Improving a nanobody against an HTH lysR-type domain-containing protein, swap by swap

The target is an HTH lysR-type domain-containing protein from a Clostridiales bacterium.

Target sequence: MYTKVRVTLRNDDCEHEGHGFGRGIELLLAGVERHGSLNRAAKEMGMAYSKAWRIIKQAEEEFHIELLSRDGPHGSTLTEEGRVLFGRYVEMLHAAEQGALAVFDKYYKDIR

Starting nanobody (VHH), numbered straight along the chain: EVQLVESGGGLVQAGGSLRLSCVASGIDITNYLLAWYRQPPGNERDWVATIFIRGTYYADSVKGRFTVSRDNAKNTLYLQMNSLEPEDTATYYCWDYRYAIWGQGTLVTVSS

Predicted complex (target, then binder):
Amino acid sequence: MYTKVRVTLRNDDCEHEGHGFGRGIELLLAGVERHGSLNRAAKEMGMAYSKAWRIIKQAEEEFHIELLSRDGPHGSTLTEEGRVLFGRYVEMLHAAEQGALAVFDKYYKDIR
Amino acid sequence: EVQLVESGGGLVQAGGSLRLSCVASGIDITNYLLAWYRQPPGNERDWVATIFIRGTYYADSVKGRFTVSRDNAKNTLYLQMNSLEPEDTATYYCWDYRYAIWGQGTLVTVSS
Repeated sequence: MYTKVRVTLRNDDCEHEGHGFGRGIELLLAGVERHGSLNRAAKEMGMAYSKAWRIIKQAEEEFHIELLSRDGPHGSTLTEEGRVLFGRYVEMLHAAEQGALAVFDKYYKDIR
Repeated sequence: EVQLVESGGGLVQAGGSLRLSCVASGIDITNYLLAWYRQPPGNERDWVATIFIRGTYYADSVKGRFTVSRDNAKNTLYLQMNSLEPEDTATYYCWDYRYAIWGQGTLVTVSS
């Protein structure tokens, strides 16, 4: 038995159509850091490039920021705003996981 | 006031080792997401490694050679660099994701 947590950031002024910033975007941005390429990051996740691009653009529109900057024909890098949002998301996810684990351990630690 | 100060750079022969330090003040680094970046002469700043509570991530170009660690008692982030190559020549920066701050950098020069 184990616990698994998902966190999604949403912008308050996005009525009901946005998808937010979640695990998928976090993984894509981490991959862009490693490879300097959204295409390679998407491939690492088994995701089509066009889908990865759409996910990033939708989040950029929802949060009114740029997450990626194009570096010529081959590459992408995270913007400073993208890195900050990525880091804050990871901190939130970790805090939520720790909270869930504390309650899980209260009831189930002897079974694990 | 949050401040990051890098040190430990210098001139080293290829194949050598250096350990860089980043001393944080005004924040507790124990649970925070921190990174090392580097800027080769005449080039853009590149991601090197990120440390958080659950582990570390490394750029492909440094994996197996560089190790990030932290000493919570000294509020200090470290970068152990082994098997240095001339391509590792750069100014190395410490980065805190949440506050969007950089240190002043420390220069590493690797001679052939």

Structures and binding changes alike are computational predictions here, and none has been confirmed by measurement.

Round 1 is a single swap, Y32D, in CDR1. In the starting design, which is the first parent, Y32 sits at the edge of the contact area and only brushes the target's E91. With Y32D, the binder likely ranks below the parent as a binder. The model doesn't place the variant reliably, so there are no new contacts to read. One plausible reason is charge: aspartate puts a negative group near E91, which is also negative. The parent stays as it was.

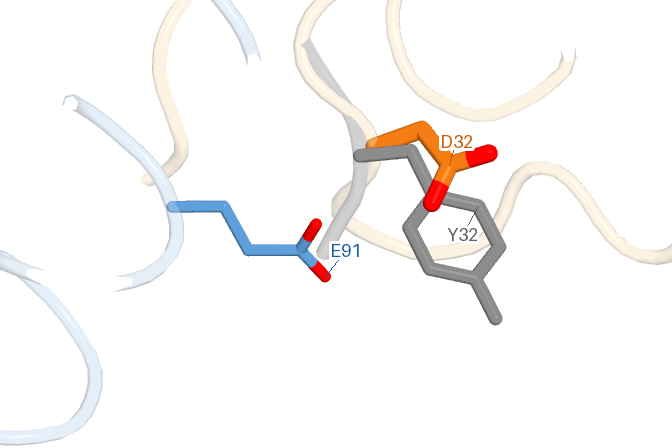
Close-up of Y32D laid onto the parent's pose, with the old side chain in gray, the new one in orange and the target's E91 in blue. The close-ups each come from a single predicted structure, whose polar contacts are dashed; a bond that most other predictions lack is treated as absent in the text.

Round 2 combines Y32F in CDR1 with Y97S and R98D in CDR3. Y32 grazes E91, as before. Y97 lies against the target's R83, F86 and G87. R98 does several jobs: its backbone hydrogen-bonds to R88, while its side chain rests against E91 and forms a salt bridge with it. Against the target, Y32F, Y97S and R98D together make for what is predicted to be a worse binder. Again the pose is too uncertain to give contacts. R98D would set a negative charge against E91 where a positive one had been, which probably hurts, but the three swaps can't be separated. None is kept.

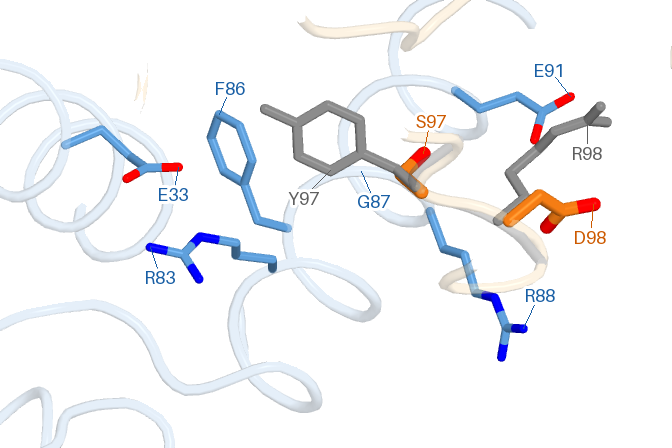
Close-up of Y97S and R98D laid onto the parent's pose, with the target's E33, R83, F86, G87, R88 and E91.

Round 3 brings Y32H and L33M in CDR1 and Y57D in CDR2. Y32 still has only its light touch on E91, L33 nestles against the target's G87 and V90, and Y57 makes slight contact with R34. The binder carrying Y32H, L33M and Y57D is predicted to outperform the parent in binding the target. H32 has no lasting contact, M33 now reaches F86 as well as G87 and V90, and D57 forms a salt bridge with R34. There are losses too: Y97 no longer rests on R83, and the backbone hydrogen bond from R98 to R88 is gone. The new pairing of opposite charges at D57 and R34 is a likely contributor, though the round doesn't isolate it. All three swaps carry forward into the new parent.

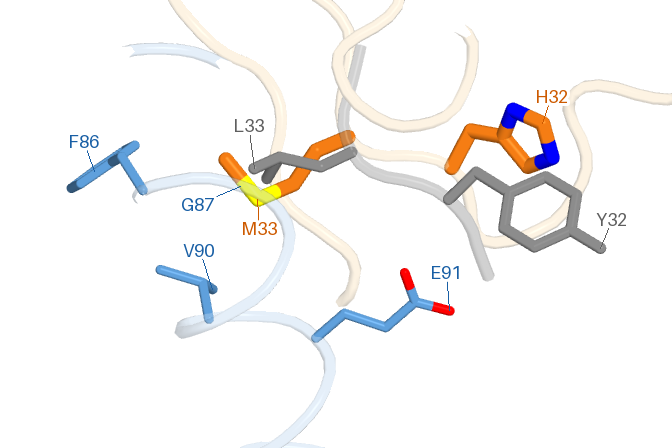
Close-up of Y32H and L33M, with the target's F86, G87, V90 and E91.

Round 4 has two CDR2 swaps, R54I and D57N. In the current parent, R54 lightly touches the target's H94 and Q98, and D57 holds its salt bridge with R34. In terms of binding the target, R54I and D57N presumably make the binder far inferior to the parent. The predicted placement is too shaky to show what either new residue does. Asparagine is close to aspartate in size but has no charge, so losing the pairing with R34 may be part of the story. R54I changes at the same time, so the blame can't be assigned. The parent is unchanged.

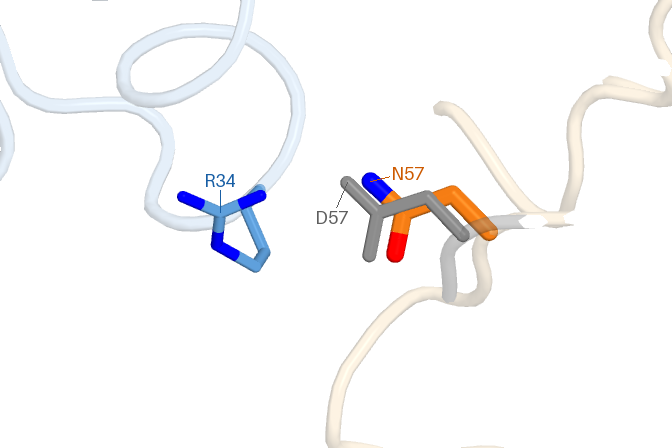
Close-up of D57N, with the target's R34.

Round 5 is R98I alone, in CDR3. The parent's R98 makes a salt bridge with the target's E91. With R98I, the binder likely ranks far below the parent as a binder. No dependable pose comes out of the model. Isoleucine is greasy and uncharged, so it can't answer the negative charge of E91, and that is the simplest explanation for so large a drop. R98 stays.

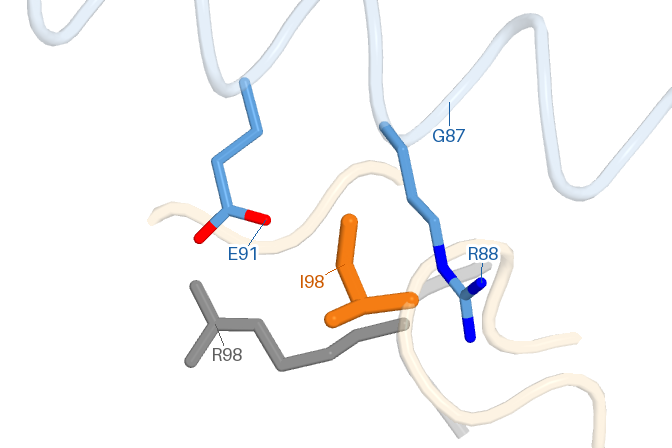
Close-up of R98I, with the target's G87, R88 and E91.

Round 6 pairs T30E in CDR1 with I53P and D57S in CDR2. T30 has no lasting contact with the target, I53 sits against H94, and D57 is bonded to R34 through opposite charges. Against the target, T30E, I53P and D57S together make for a binder predicted to be much worse. The variant's contacts can't be trusted enough to describe. Serine carries no charge to offer R34, which may account for some of the loss, but the other two swaps could matter as much. The parent keeps T30, I53 and D57.

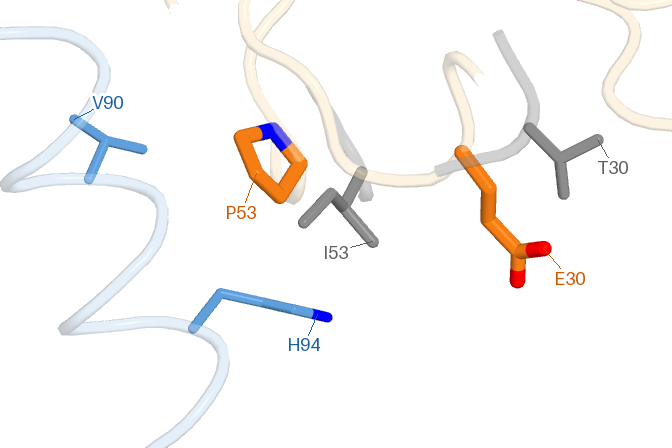
Close-up of T30E and I53P, with the target's V90 and H94.

Round 7 joins I53R and Y58F in CDR2 with Y97D in CDR3. I53 leans on the target's H94, Y58 has a faint contact with R34, and Y97 covers F86 and G87. The binder carrying I53R, Y58F and Y97D is predicted to underperform the parent by a wide margin in binding the target. There is no reliable new pose. Aspartate lacks the aromatic ring that Y97 lays against F86, a reasonable suspect, but not one this trio can prove. Nothing is carried forward.

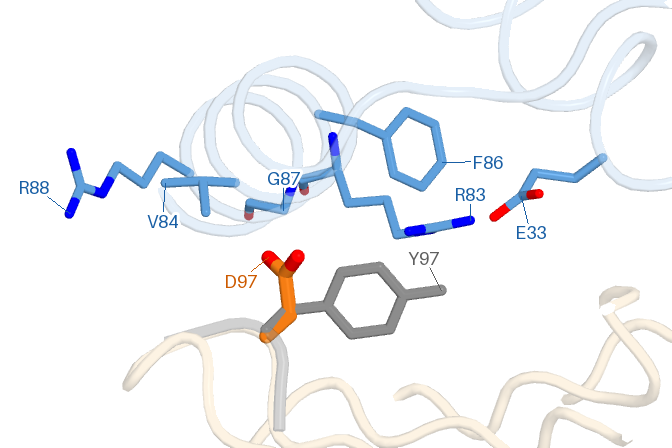
Close-up of Y97D laid onto the parent's pose, with the target's E33, R83, V84, F86, G87 and R88.

Round 8 is W95Y, a lone CDR3 swap from one aromatic residue to another. W95 rests on the target's E80 and V84. In terms of binding the target, W95Y presumably makes the binder inferior to the parent. Y95 shifts its contact to R83, and Y97 also gains contact with R83. Tyrosine is smaller and more polar than tryptophan, so the lost cover over V84 probably costs more than the new contacts return. W95 remains.

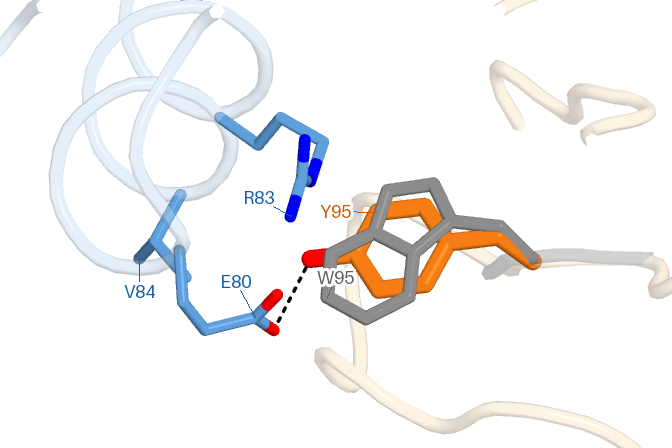
Close-up of W95Y, with the target's E80, R83 and V84.

Round 9 is N31D, in CDR1. N31 has no lasting contact with the target. With N31D, the binder likely ranks above the parent as a binder. D31 makes no lasting contact either, so the predicted interface doesn't explain the gain. The swap adds a negative charge, but how that helps isn't visible here. N31D joins the parent.

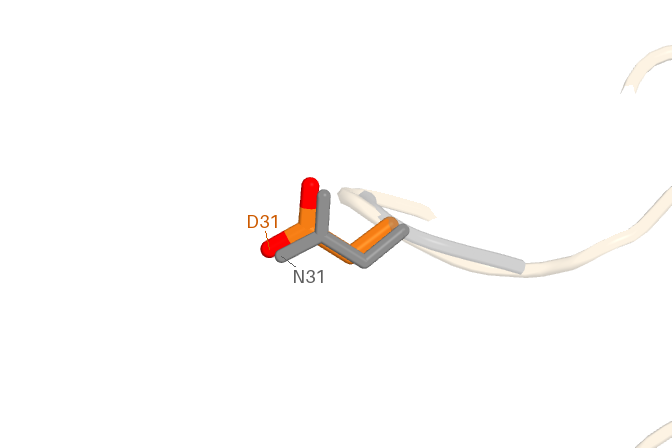
Close-up of N31D, with no target residue near enough to be drawn.

Round 10 combines D57H in CDR2 with Y99D in CDR3. D57 has its salt bridge with the target's R34, while Y99 has no steady partner. Against the target, D57H and Y99D together make for what is predicted to be a worse binder. Neither H57 nor D99 settles on the target. R54 now rests on H94 and Y97 on R83, but a backbone-to-backbone hydrogen bond between D60 and R34 disappears along with the salt bridge. Losing the charge pairing at R34 is the likeliest cause, with Y99D's share unknown. Both swaps are dropped.

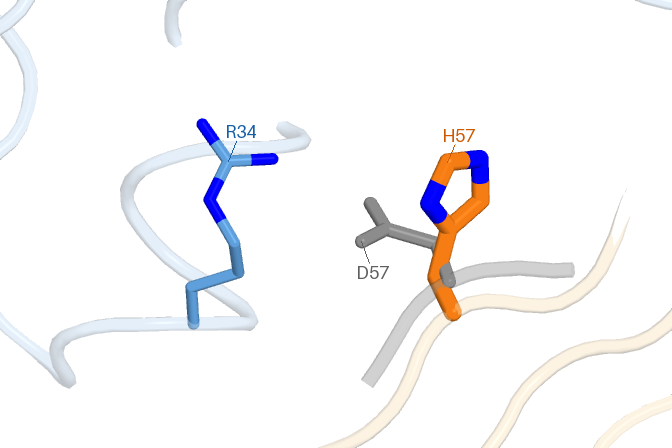
Close-up of D57H, with the target's R34.

Round 11 has Y58R in CDR2 and Y97D in CDR3. Y58 makes only slight contact with the target's R34, and Y97 sits over F86 and G87. The binder carrying Y58R and Y97D is predicted to fall far short of the parent in binding the target. The model again offers no pose worth interpreting. Swapping an aromatic ring for a small charged group next to F86 fits the result, though Y58R is an equally untested partner. The parent holds.

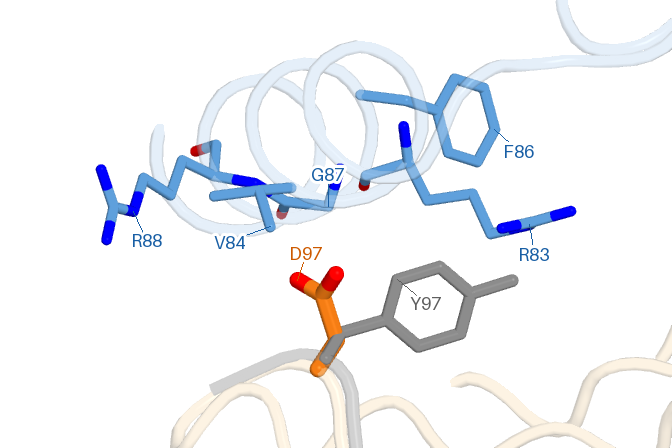
Close-up of Y97D laid onto the parent's pose, with the target's R83, V84, F86, G87 and R88.

Round 12 is R98N by itself. R98 is the CDR3 arginine paired with the target's E91. In terms of binding the target, R98N presumably makes the binder far inferior to the parent. This time the contacts can be read: N98 hydrogen-bonds to E91, and its backbone hydrogen-bonds to R88. Y97 gains a hydrogen bond to E33 and contact with R83, while D60 loses its backbone bond with R34 and W102 comes away from R83. A neutral side chain can hydrogen-bond to E91 but can't match its charge, which is probably why the drop is large. R98 is retained.

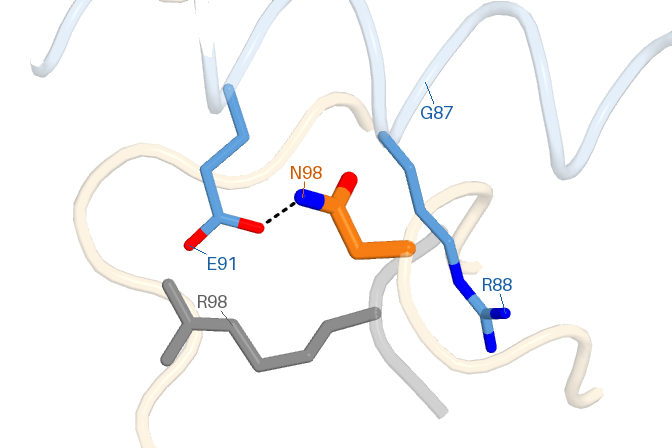
Close-up of R98N, with the target's G87, R88 and E91.

Round 13 puts I53Y and D57L in CDR2 together with R98Q in CDR3. I53 touches the target's H94, D57 pairs with R34, and R98 pairs with E91. With I53Y, D57L and R98Q, the binder likely ranks far below the parent as a binder. Yet the new side chains look busy. Y53 spreads over V90, L93, H94 and E97 and hydrogen-bonds to E97. L57 lies against A30 and R34. Q98 reaches the backbone of G87 with its side chain, touches R88 and E91, and hydrogen-bonds to R88 through its own backbone. D31 meets H94, and R54 pairs with E26 but sits near the like-charged R23. Against that, D60 loses its bonds to R34 and H35, and W102 leaves R83. The missing charge pairs at D57 and R98 probably outweigh the added contact. No swap is kept.

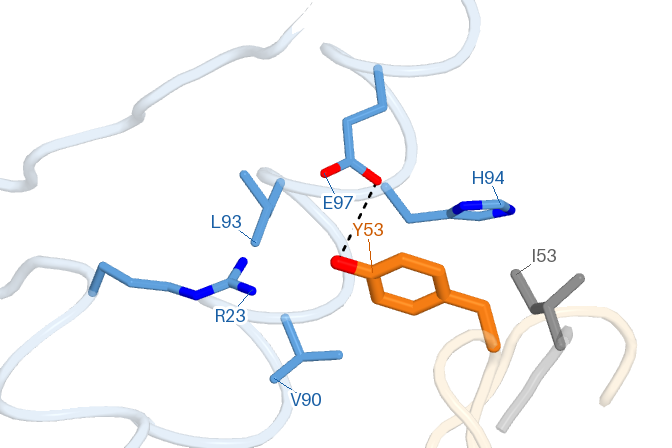
Close-up of I53Y, with the target's R23, V90, L93, H94 and E97.

Round 14 is Y97V alone. Y97 is the CDR3 tyrosine lying on the target's F86 and G87. Against the target, Y97V makes for a binder predicted to be much worse. The new pose is not dependable. Valine is hydrophobic but small and has no ring, so greasiness alone seems not to replace the tyrosine. Y97 stays.

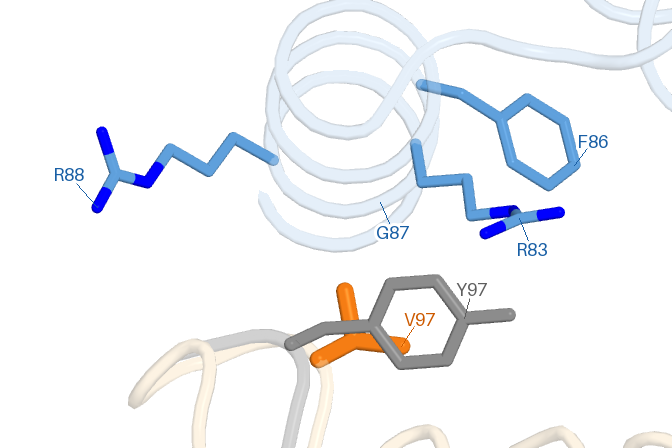
Close-up of Y97V, with the target's R83, F86, G87 and R88.

Round 15 is F52N, in CDR2. F52 is set against the target's V90. The binder carrying F52N is predicted to underperform the parent in binding the target. N52 keeps only a trace of contact with V90. R54 gains a salt bridge with E97 but comes near R23, Y97 gains a hydrogen bond to E33, and D60 loses its backbone bond with R34. A small polar side chain is a poor match for the hydrophobic V90, which likely explains the decline. F52 remains.

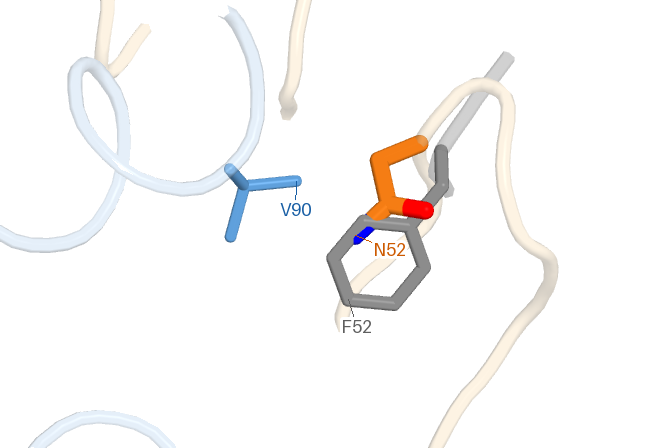
Close-up of F52N, with the target's V90.

Round 16 makes three CDR2 swaps, I53V, D57E and Y58R. I53 rests on the target's H94, D57 holds R34 by charge, and Y58 just reaches R34. In terms of binding the target, I53V, D57E and Y58R presumably make the binder inferior to the parent. V53 keeps the contact with H94, but E57 and R58 each touch R34 only lightly. Glutamate has the right charge but a longer side chain, and the salt bridge isn't there in the model, a likely part of the loss. The parent is unchanged.

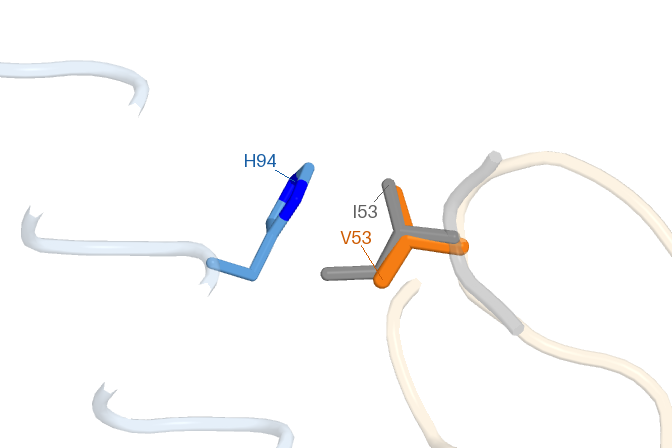
Close-up of I53V, with the target's H94.

Round 17 joins G55R in CDR2 with Y99D in CDR3. Neither G55 nor Y99 has a lasting contact with the target. With G55R and Y99D, the binder likely ranks above the parent as a binder. R55 lightly touches H94 and E97, D99 still has no partner, F52 now meets H94, and Y97 regains R83. A positive charge near the negative E97 may help, but the two swaps aren't separated. Both are carried forward.

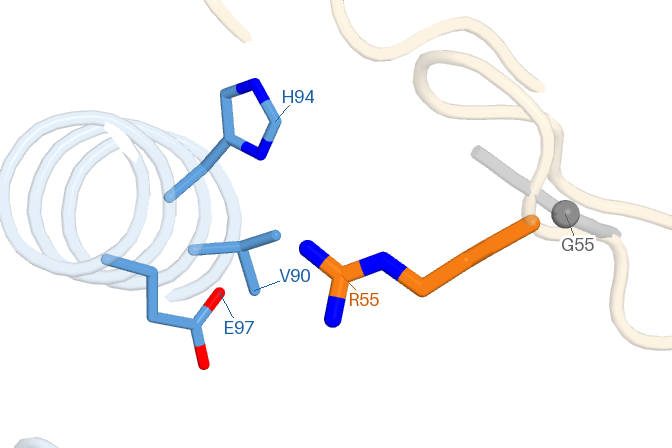
Close-up of G55R, with the target's V90, H94 and E97.

That parent is the overall best, with N31D, Y32H, L33M, G55R, Y57D and Y99D, and it is predicted to bind far better than the start. The model's confidence in its interface is only moderate.

Final design: EVQLVESGGGLVQAGGSLRLSCVASGIDITDHMLAWYRQPPGNERDWVATIFIRRTDYADSVKGRFTVSRDNAKNTLYLQMNSLEPEDTATYYCWDYRDAIWGQGTLVTVSS

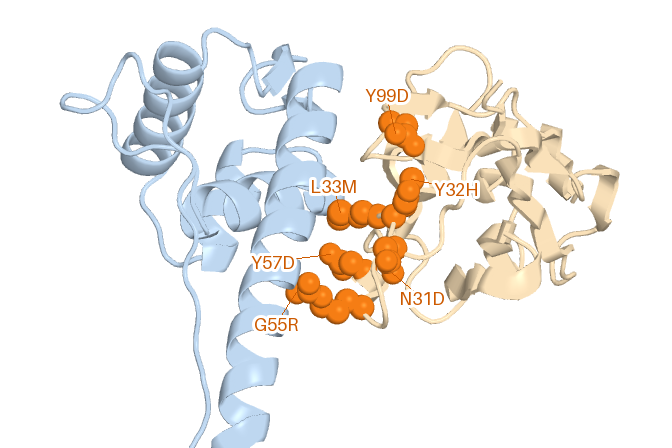
The whole final complex, with the target in pale blue, the binder in pale orange and the side chains that differ from the start as orange spheres.

What this target seems to want, going by the predictions, is matched charge around a few well-filled hydrophobic contacts. The clearest need is arginine at 98, facing the target's E91: isoleucine and asparagine each fail badly there on their own, and aspartate and glutamine fail in combinations. Position 97 favors tyrosine over R83, F86 and G87. Valine alone is much worse, and serine and aspartate appear only in losing sets. Position 95 favors tryptophan over tyrosine, and position 52 favors phenylalanine over asparagine, beside V90.

At 57, aspartate opposite R34 looks best. Asparagine, serine, histidine, leucine and even glutamate all sit in weaker variants, though always alongside other swaps. Methionine at 33 suits the patch around F86 and V90, but it arrived in a group. At 53, isoleucine against H94 is the safe choice, since every replacement came in a losing combination, including a valine that kept the contact. Aspartate at 31 helps for reasons the contacts don't show, and arginine at 55 is promising but unproven by itself.

The things to avoid are negative charge at 32 or 98, near E91, and small or charged replacements for Y97. It is also unwise to judge a variant by how much it touches: round 13 gains plenty of contact and still falls far behind. Y37, W47, D60 and W102 also contact the target in the final model, but no swap tests them, so keeping them is the cautious choice.